A binder to this site on a response regulatory domain-containing protein, from Bacteria candidate phyla, faces a mixed chemical problem. Aromatic rings and prolines lie among polar loops and helices bearing both positive and negative charges, so covering the nonpolar surface also means replacing the water around its polar neighbours. The binder considered here is an antibody Fv. All structures are computed, and the effect of each mutation is inferred from the predicted interface rather than measured.

Target sequence: MSTNSGQRSRMTTSAQRIPHLADLRGYTILVLEDDPDTLELLRAILNACGARVLLADTTHHARGYLHTLRPDLVVSDLALPSEDGLAFVRWLRGHRDPDVARIPVVAVTAFYEDYPPTRATDFAAYFRKPIPIDGFCRTVADLLRERV

Starting Fv: VH: EVQLQQSGPELVQPGASVKISCKTSGYIFNFNFMHWVKQSHGKSLEWIGGIQTYYGETSYKQSFKDKATLTVDKSSSTAYMELNSLTSEDSAVYYCATQPLRYWGQGTLVTVSA VL: DILLTQSPAILSVSPGERVSFSCRASQSVGHQLHWFQQRINGSPRLLIEYASRRRSGIPSRFSGSGSGTDFTLTINSVESEDIADYYCQQYATFPLTFGSGTKLEIK

The predicted pose of the binder on its target:
């Protein structure tokens, strides 16, 4: 087994869904967020909707998941300390596997003046922090069901 | 089902303005872009600009920055494009389309004539 | 701005023939190249997204290939209902741009 220089990938279960939230059962969502409180909040929201959640706190960690797994959607903070969040999205879109390259990306940011929604063409959705929970879950569900 | 219904055809004088509406149903209007596209008779499609429907942020093709103004009314799920100072070169069919140009309106014909 | 060059301007073929449409980008768009069909008096209709992903409901005779700067739309066996203009379009960067189109005619 090769030596890891950083954090390991984590997966959370979707064992329980709150009935009045959007239904994300059967979907796997990758969350890329360096702030541990925001990462846990996003995990909890998506788990409450029934999704399986893969947690990444660095772009290196997120790329590791994408070597062996294909999440249905990525939720990504744009302001990451080691790499411009737009650089990760460009890397994803340049992936040689078209099924990986087309994974929808939902952008999340507290730094919306530096990362406005017009900064890139293909965010499937864009949210400013603090995240509106009902709108967020509904949007993710509609994207996964190709309603938008 | 996503549907985009545009306002009807416009016959206008040179120098006038026109405001085209695009009412959506089944589309999550709050967190996606709405795009606008021009097609002059017998010519290709030309992107005018797009608007992020929740935050109102816009991106325009440079040639349309002083011609077109994109707005949204979130409460009615309706996007608008206003074209100002019309000339005969503005005569075209104008489309609205959802991100990433997946669903299209039926088009609005604008005719500018003296 | 990314220029998309489509060739030829007109394709004239018999029913049942295989036809290919070319689109070249002035710089790399990766896989973010989409193909549209527009029948007379109709709105554009998305056929192929991300260079090669056929939209649900599009007949299997349509296929797309390519990446980077060179892209091809193929109809394996042309039918009369395929008479239309075909456009490529890039979604890699603003401003979004379209090719000049290729008209498909049936002999």
């Amino acid at each position: 087994m090769s030596t890891n220089s950083g954090q390991r990938s984590r997966m959370t279960t979707s064992a329980q869904r709150i009935p009045h939230l959007a239904d994300l059962r059967g979907y796997t969502i990758l969350v890329l967020e360096d702030d541990p409180d925001t990462l846990e909040l996003l995990r909890a929201i998506l788990n409450a909707c029934g999704a399986r959640v893969l947690l990444a706190d660095t772009t290196h960690h997120a790329r590791g998941y994408l070597h062996t797994l294909r999440p249905d959607l990525v939720v990504s903070d744009l302001a990451l300390p080691s790499e411009d969040g737009l650089a990760f999205v460009r890397w994803l879109r340049g992936h040689r596997d078209p099924d990986v390259a087309r994974i929808p990306v939902v952008a999340v940011t507290a730094f919306y003046e530096d990362y406005p929604p017009t900064r890139a063409t293909d965010f499937a959705a864009y949210f400013r922090k603090p995240i509106p929970i009902d709108g967020f879950c509904r949007t993710v569900a509609d994207l996964l069901r190709e309603r938008v | 089902e996503v549907q985009l219904q545009q306002s009807g055809p416009e016959l206008v004088q040179p120098g006038a303005s026109v405001k085209i509406s695009c009412k959506t149903s089944g589309y999550i209007f709050n967190f996606n872009f709405m795009h606008w596209v021009k097609q002059s008779h017998g010519k290709s499609l030309e992107w005018i600009g797009g608007i992020q429907t929740y935050y109102g942020e816009t991106s325009y093709k440079q040639s349309f920055k002083d011609k077109a103004t994109l707005t949204v009314d979130k409460s009615s799920s309706t996007a608008y494009m206003e074209l100002n100072s019309l000339t005969s070169e503005d005569s075209a069919v104008y489309y609205c389309a959802t991100q990433p140009l997946r669903y299209w309106g039926q088009g609005t014909l604008v005719t500018v004539s003296a | 701005d990314i220029l998309l060059t489509q060739s030829p301007a007109i394709l004239s073929v018999s029913p049942g023939e295989r036809v290919s449409f070319s689109c070249r980008a002035s710089q790399s768009v990766g896989h973010q190249l989409h193909w549209f069909q527009q029948r007379i008096n109709g709105s554009p209709r998305l056929l192929i997204e991300y260079a090669s992903r056929r939209r649900s409901g599009i007949p299997s005779r349509f296929s797309g290939s390519g990446s980077g700067t060179d892209f091809t739309l193929t109809i394996n066996s042309v039918e009369s209902e395929d008479i239309a203009d075909y456009y490529c379009q890039q979604y890699a960067t603003f401003p979004l741009t379209f090719g000049s189109g290729t008209k498909l005619e049936i002999k």

Numbering is sequential along each chain rather than by an antibody scheme. H: and L: mark the heavy and light chains, and target residues have no prefix. Each mutant is made from, and compared with, the best design so far, called the template.

## Mutant 1: H:Phe31

This mutant has tryptophan in place of H:Phe31, a CDR-H1 residue resting against Phe127, Pro132 and Gly135. Per the model, the mutation probably leaves recognition intact, and it is not retained. Tryptophan keeps those neighbours and forms a main-chain hydrogen bond with Tyr126, while contacts appear elsewhere with Arg138, Asp142 and Glu146. Either aromatic side chain seems to cover this patch adequately.

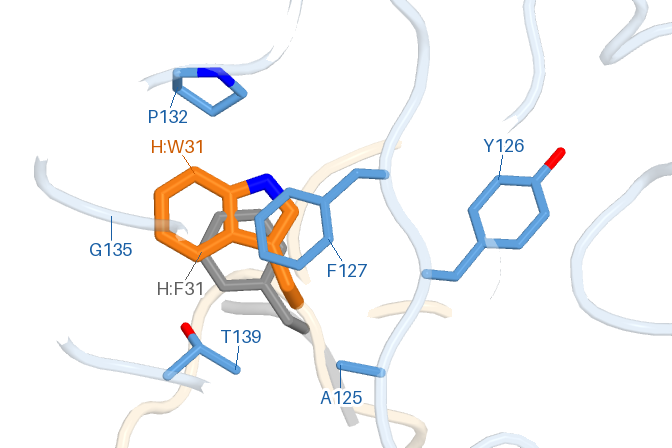
Tryptophan (orange) in place of H:Phe31 (gray), with target residues in blue, including Tyr126, Phe127, Pro132 and Gly135. Dashes in these pictures mark polar contacts in a single prediction; some don't hold up in repeat predictions, and the text doesn't count them.

## Mutant 2: H:Phe33 and L:Arg53

Isoleucine in place of H:Phe33, which touches Thr118, accompanies serine in place of L:Arg53, which lies in CDR-L2 against the like-charged Arg102. Predicted affinity declines, and the template stands. Isoleucine meets Pro117 and Thr118, serine only grazes Arg102, and L:Tyr50 gains a hydrogen bond to Asp122. Losing the aromatic ring may outweigh any relief of repulsion.

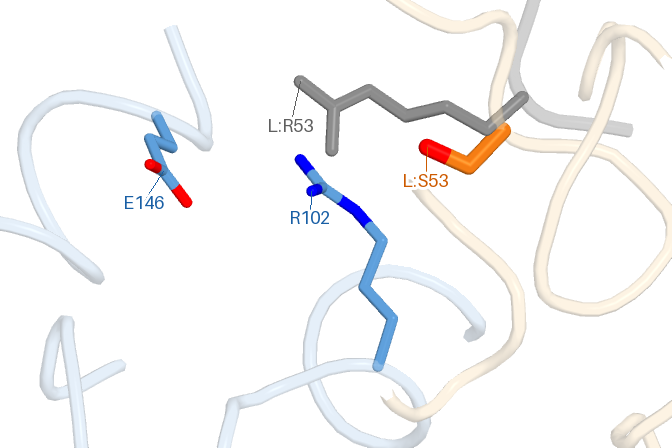
Serine in place of L:Arg53, with Arg102 and Glu146.

## Mutant 3: H:Tyr54 and L:Arg53

Serine in place of L:Arg53, beside Arg102, is now paired with glutamate in place of H:Tyr54, a CDR-H2 residue without a consistent target contact. The computed effect on binding is favorable, and both mutations enter the template. Serine hydrogen-bonds to Arg102, glutamate finds no stable partner, and heavy-chain contacts form with Arg138, Asp142 and Glu146. Removing repulsion between the arginines is a plausible cause, although neither mutation is tested alone.

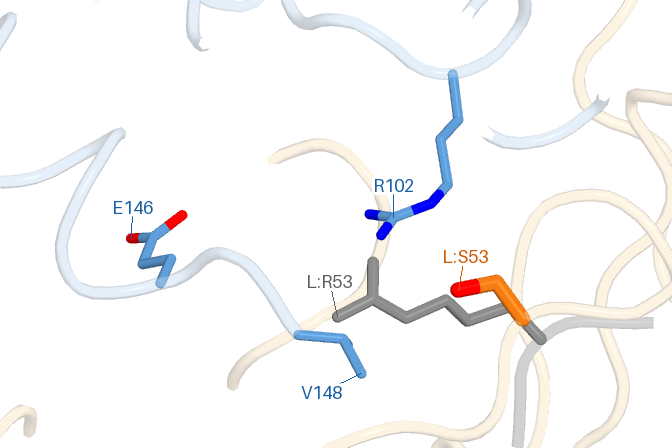
Serine in place of L:Arg53, with Arg102, Glu146 and Val148.

## Mutant 4: L:Leu96

Lysine is put in place of L:Leu96, which sits against Thr121 from CDR-L3. With this mutation, the binder is predicted to fall far below the template, which is kept. Lysine makes no lasting contact, L:Tyr91 leaves Thr121, and L:Tyr50 loses its hydrogen bond to Asp122. A charged amine is probably costly to bury where a nonpolar side chain covers the threonine.

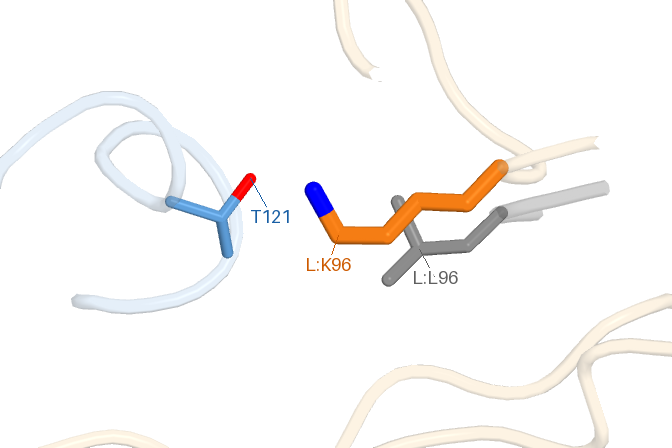
Lysine in place of L:Leu96, with Thr121.

## Mutant 5: H:Tyr55 and L:Phe94

The mutations are phenylalanine in place of H:Tyr55 and leucine in place of L:Phe94. The CDR-H2 tyrosine lies along Tyr126, Phe127 and Arg128 and hydrogen-bonds to the Arg128 backbone, while the CDR-L3 phenylalanine covers Thr118 and Thr121. Per the model, the pair probably impairs recognition severely, and it is discarded. The binder cannot be placed reliably, so its new contacts are unknown. The missing hydroxyl, the missing light-chain ring or both could be responsible.

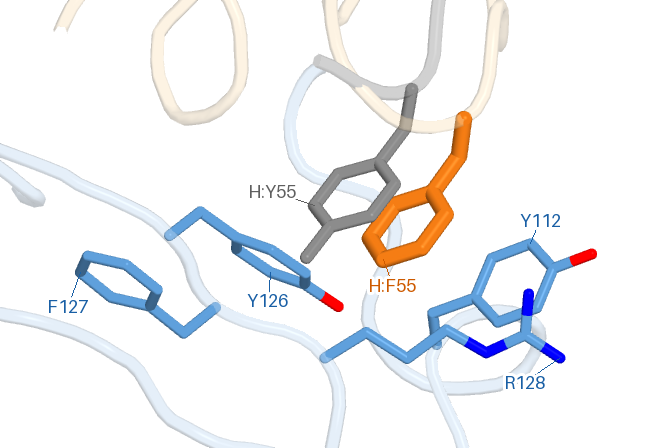
Phenylalanine in place of H:Tyr55, with Tyr112, Tyr126, Phe127 and Arg128.

## Mutant 6: H:Gln99 and L:Phe94

Methionine in place of H:Gln99, which hydrogen-bonds from CDR-H3 to the backbone of Thr121 and Phe123, comes with valine in place of L:Phe94, the ring over Thr118 and Thr121. Modelled affinity drops steeply, and neither is kept. Methionine lies against Asp142 and Leu143 instead, valine has no steady partner, and the salt bridge from H:Arg102 to Glu146 disappears. Each mutation plausibly loosens the hold on the Thr121 loop, but their shares cannot be separated.

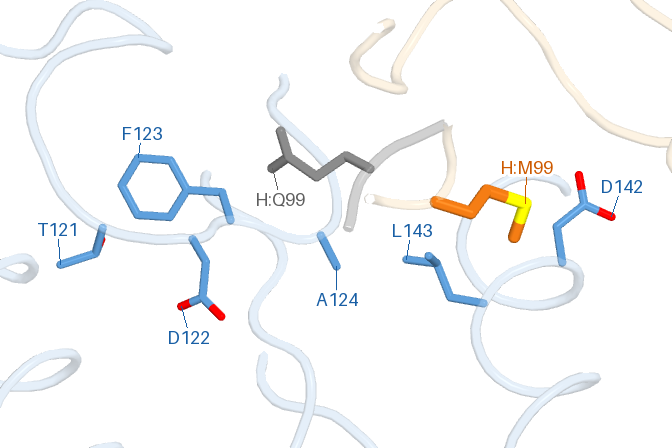
Methionine in place of H:Gln99, with Thr121, Phe123, Asp142 and Leu143.

## Mutant 7: H:Ile28 and L:Ser56

This mutant carries asparagine in place of H:Ile28 and methionine in place of L:Ser56. The CDR-H1 isoleucine touches Arg138 and Thr139 and bonds through its backbone to Asp142, while the CDR-L2 serine brushes Val148. The predicted effect on binding is neutral, leaving the template unchanged. Asparagine trades the old contacts for a hydrogen bond to Thr139, perhaps an even exchange, and methionine merely skims Glu146 and Val148.

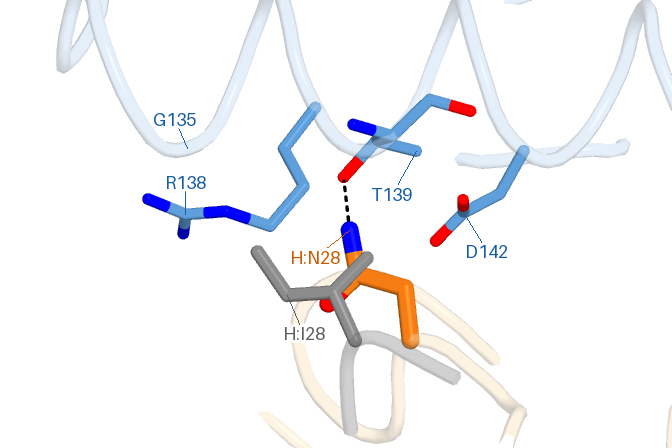
Asparagine in place of H:Ile28, with Arg138, Thr139 and Asp142.

## Mutant 8: L:Leu96

Tryptophan is put in place of L:Leu96, the neighbour of Thr121. The resulting binder is expected to match the template and is not adopted. Tryptophan still covers Thr121, H:Phe33 shifts from Thr118 to Pro117, Phe123 and Ala125, and L:Tyr91 loses its hydrogen bond to the Thr121 backbone. Taken with the lysine mutant, this suggests that the position tolerates bulk much better than positive charge.

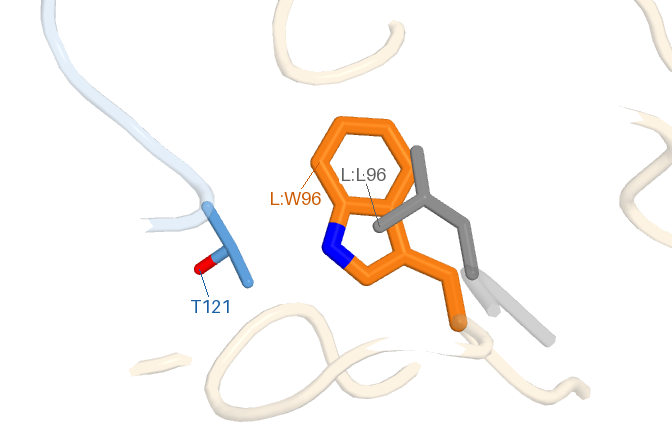
Tryptophan in place of L:Leu96, with Thr121.

## Mutant 9: H:Tyr27 and H:Phe33

CDR-H1 receives asparagine in place of H:Tyr27, which rests on Asp142 and Glu146 and hydrogen-bonds to the latter, and leucine in place of H:Phe33, which touches Thr118. According to the model, recognition probably suffers greatly, so the template stands. Asparagine bonds to Asp142, leucine scarcely reaches Pro117 and Thr118, and H:Ile28 loses contacts with Arg138 and Asp142. Lost aromatic surface is a likely cause. Both mutants lacking the H:Phe33 ring fare poorly, though each carries a second mutation.

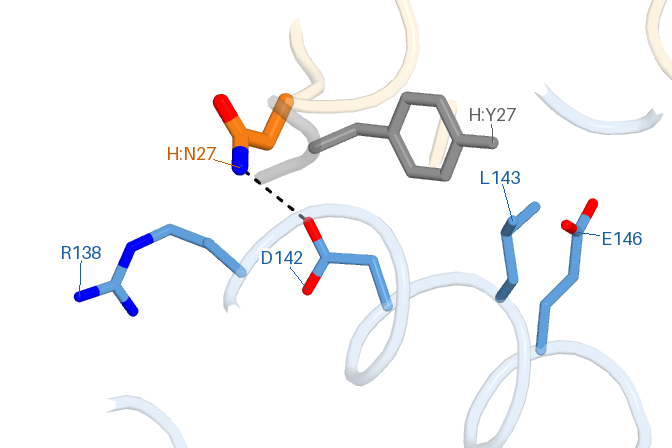
Asparagine in place of H:Tyr27, with Arg138, Asp142 and Glu146.

## Mutant 10: H:Tyr55

Leucine in place of H:Tyr55 alters only the residue that lies along Tyr126, Phe127 and Arg128 and bonds to the Arg128 backbone. The computed verdict on binding is strongly unfavorable, and tyrosine stays. Leucine touches Tyr112, Pro117 and Tyr126, while L:His31 gains contacts with His95, Arg96 and Pro98, suggesting a shifted pose. The tyrosine appears to anchor the binder on this strand, although the contributions of ring and hydroxyl remain unresolved.

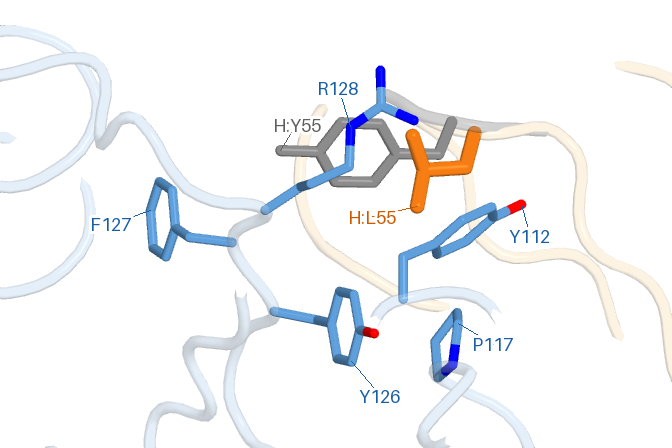
Leucine in place of H:Tyr55, with Tyr112, Pro117, Tyr126 and Arg128.

## Mutant 11: L:Tyr50

CDR-L2 takes arginine in place of L:Tyr50, which leans on Arg102 and hydrogen-bonds to Asp122. With arginine there, the binder underperforms the template in the prediction and is set aside. The new side chain bonds to the Arg93 backbone and touches Ala101 and Arg102, but the Asp122 bond is gone and L:Tyr91 leaves Thr121. A positive charge among target arginines probably compounds the loss.

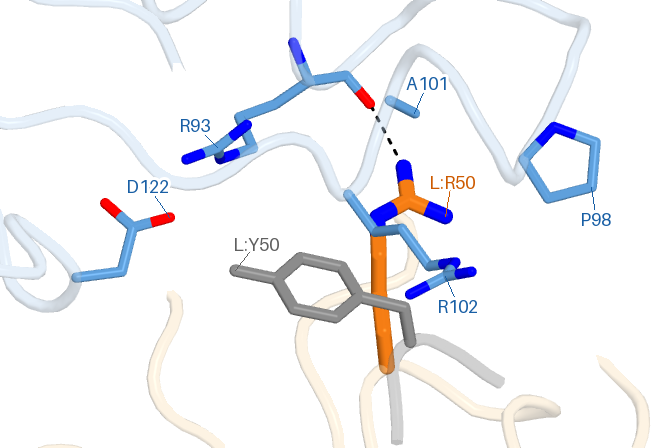
Arginine in place of L:Tyr50, with Arg93, Ala101, Arg102 and Asp122.

## Mutant 12: H:Ser59 and L:Arg54

Arginine in place of H:Ser59, a CDR-H2 contact of Thr118, is combined with lysine in place of L:Arg54, which has no regular target partner. Per the model, recognition is probably unchanged, and neither is carried forward. Arginine adds a hydrogen bond to the Thr118 backbone, lysine remains unengaged, and L:Ser53 loses its packing against Arg102. The new bond may do little more than replace one to water.

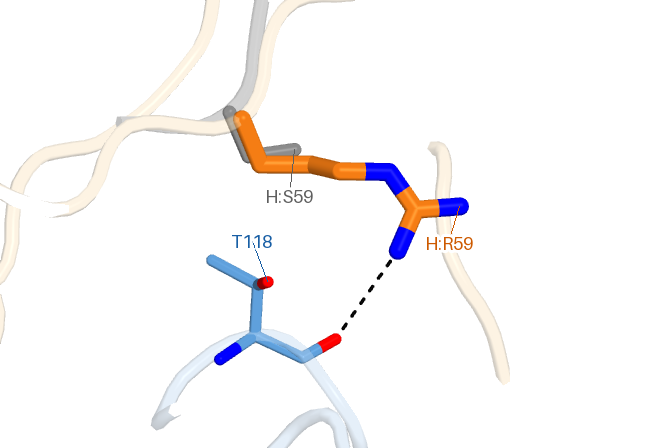
Arginine in place of H:Ser59, with Thr118.

## Mutant 13: H:Asn32

The mutation is arginine in place of H:Asn32, a CDR-H1 residue that only just reaches Ala124. Predicted affinity improves, and this mutant becomes the template. Arginine hydrogen-bonds to the Ala124 backbone, lies against Leu143 and forms a salt bridge with Glu146. Its length and charge apparently let an underused position link the target's loop to the acidic face of a helix.

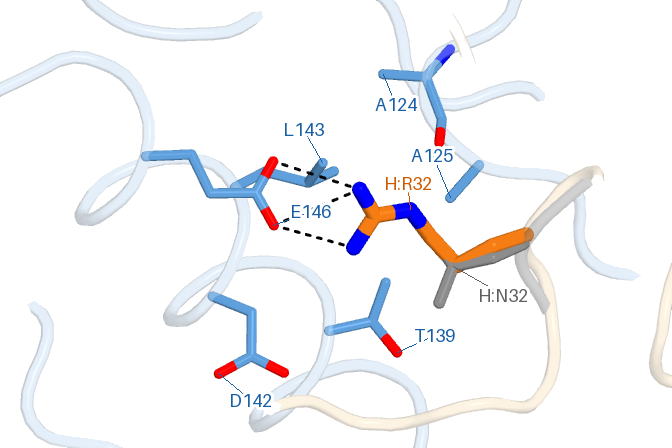
Arginine in place of H:Asn32, with Ala124, Leu143 and Glu146.

## Mutant 14: L:Ala92

Histidine is put in place of L:Ala92, a CDR-L3 residue in glancing contact with Thr121. The modelled effect on binding is neutral, and the template is retained. Histidine touches Thr121 just as lightly, so the larger side chain seems to find nothing further to engage.

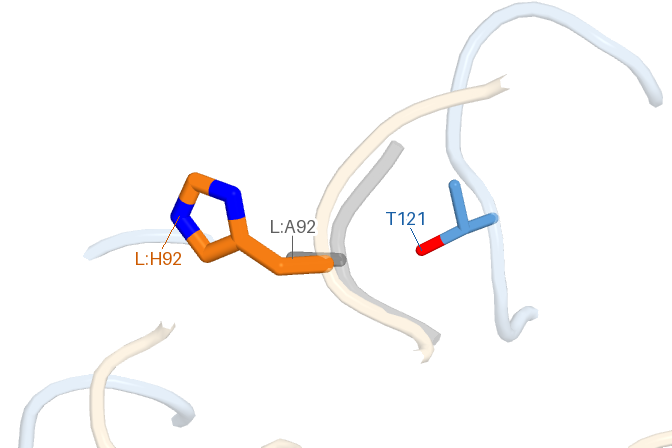
Histidine in place of L:Ala92, with Thr121.

## Mutant 15: L:Ala92 and L:Leu96

Glutamate in place of L:Ala92, which grazes Thr121, joins tryptophan in place of L:Leu96, which rests against it. With both present, the binder is predicted to outperform the template, and both are kept. Glutamate forms a salt bridge with Arg90, and tryptophan covers Thr121. H:Phe33 moves from Thr118 to Pro117 and Ala125, while H:Arg102 loses its salt bridge to Glu146 and L:Ser53 its hydrogen bond to Arg102. Since tryptophan alone is neutral on an earlier template, the new charge pair is the likelier cause, though a joint effect is possible.

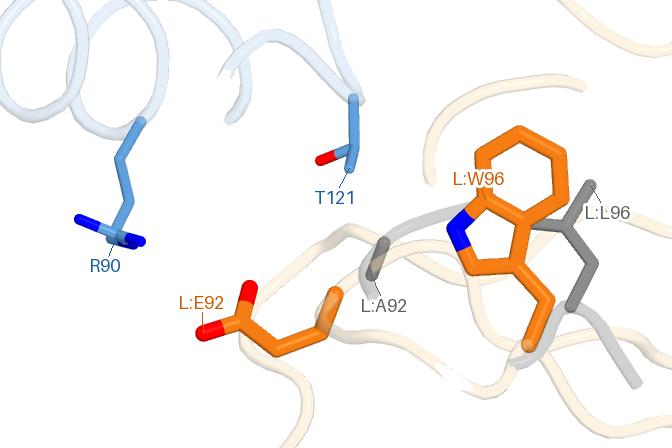
Glutamate in place of L:Ala92 and tryptophan in place of L:Leu96, with Arg90 and Thr121.

## What the site asks of a binder

Mutant 15 is the best design overall, with predicted binding far better than that of the starting Fv. It carries H:Arg32, H:Glu54, L:Ser53, L:Glu92 and L:Trp96, and its interface is modelled with confidence.

Final Fv: VH: EVQLQQSGPELVQPGASVKISCKTSGYIFNFRFMHWVKQSHGKSLEWIGGIQTEYGETSYKQSFKDKATLTVDKSSSTAYMELNSLTSEDSAVYYCATQPLRYWGQGTLVTVSA VL: DILLTQSPAILSVSPGERVSFSCRASQSVGHQLHWFQQRINGSPRLLIEYASSRRSGIPSRFSGSGSGTDFTLTINSVESEDIADYYCQQYETFPWTFGSGTKLEIK

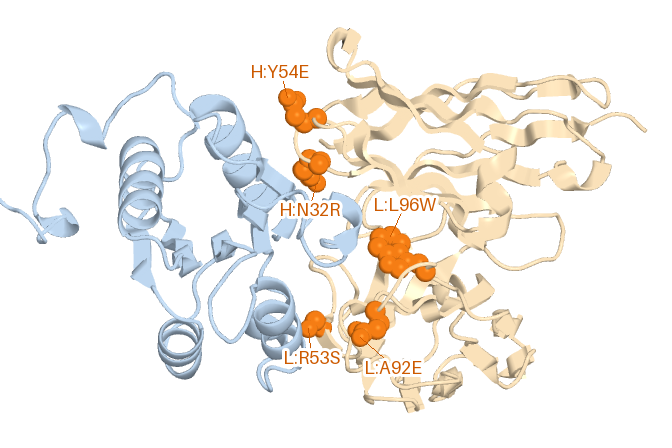
The whole final complex, with the target pale blue, the binder pale orange and side chains that differ from the start as orange spheres.

The predictions favor tyrosine at H:55, along the strand from Tyr126 to Arg128, an aromatic ring at H:31, and tyrosine at L:50, bonded to Asp122. The Thr121 loop is best served by a nonpolar side chain at L:96. Glutamine at H:99 and aromatic rings at H:27, H:33 and L:94 also appear worth preserving, although that evidence comes only from paired mutations.

Around this core, the predictions favor complementary charge: arginine at H:32 facing Glu146 and, less certainly, glutamate at L:92 facing Arg90 and a small neutral residue at L:53 beside Arg102. Extra bulk at H:31 or H:59 brings no evident gain. The changes they most clearly disfavor are positive charge at L:50 or L:96 and an aliphatic side chain in place of H:Tyr55.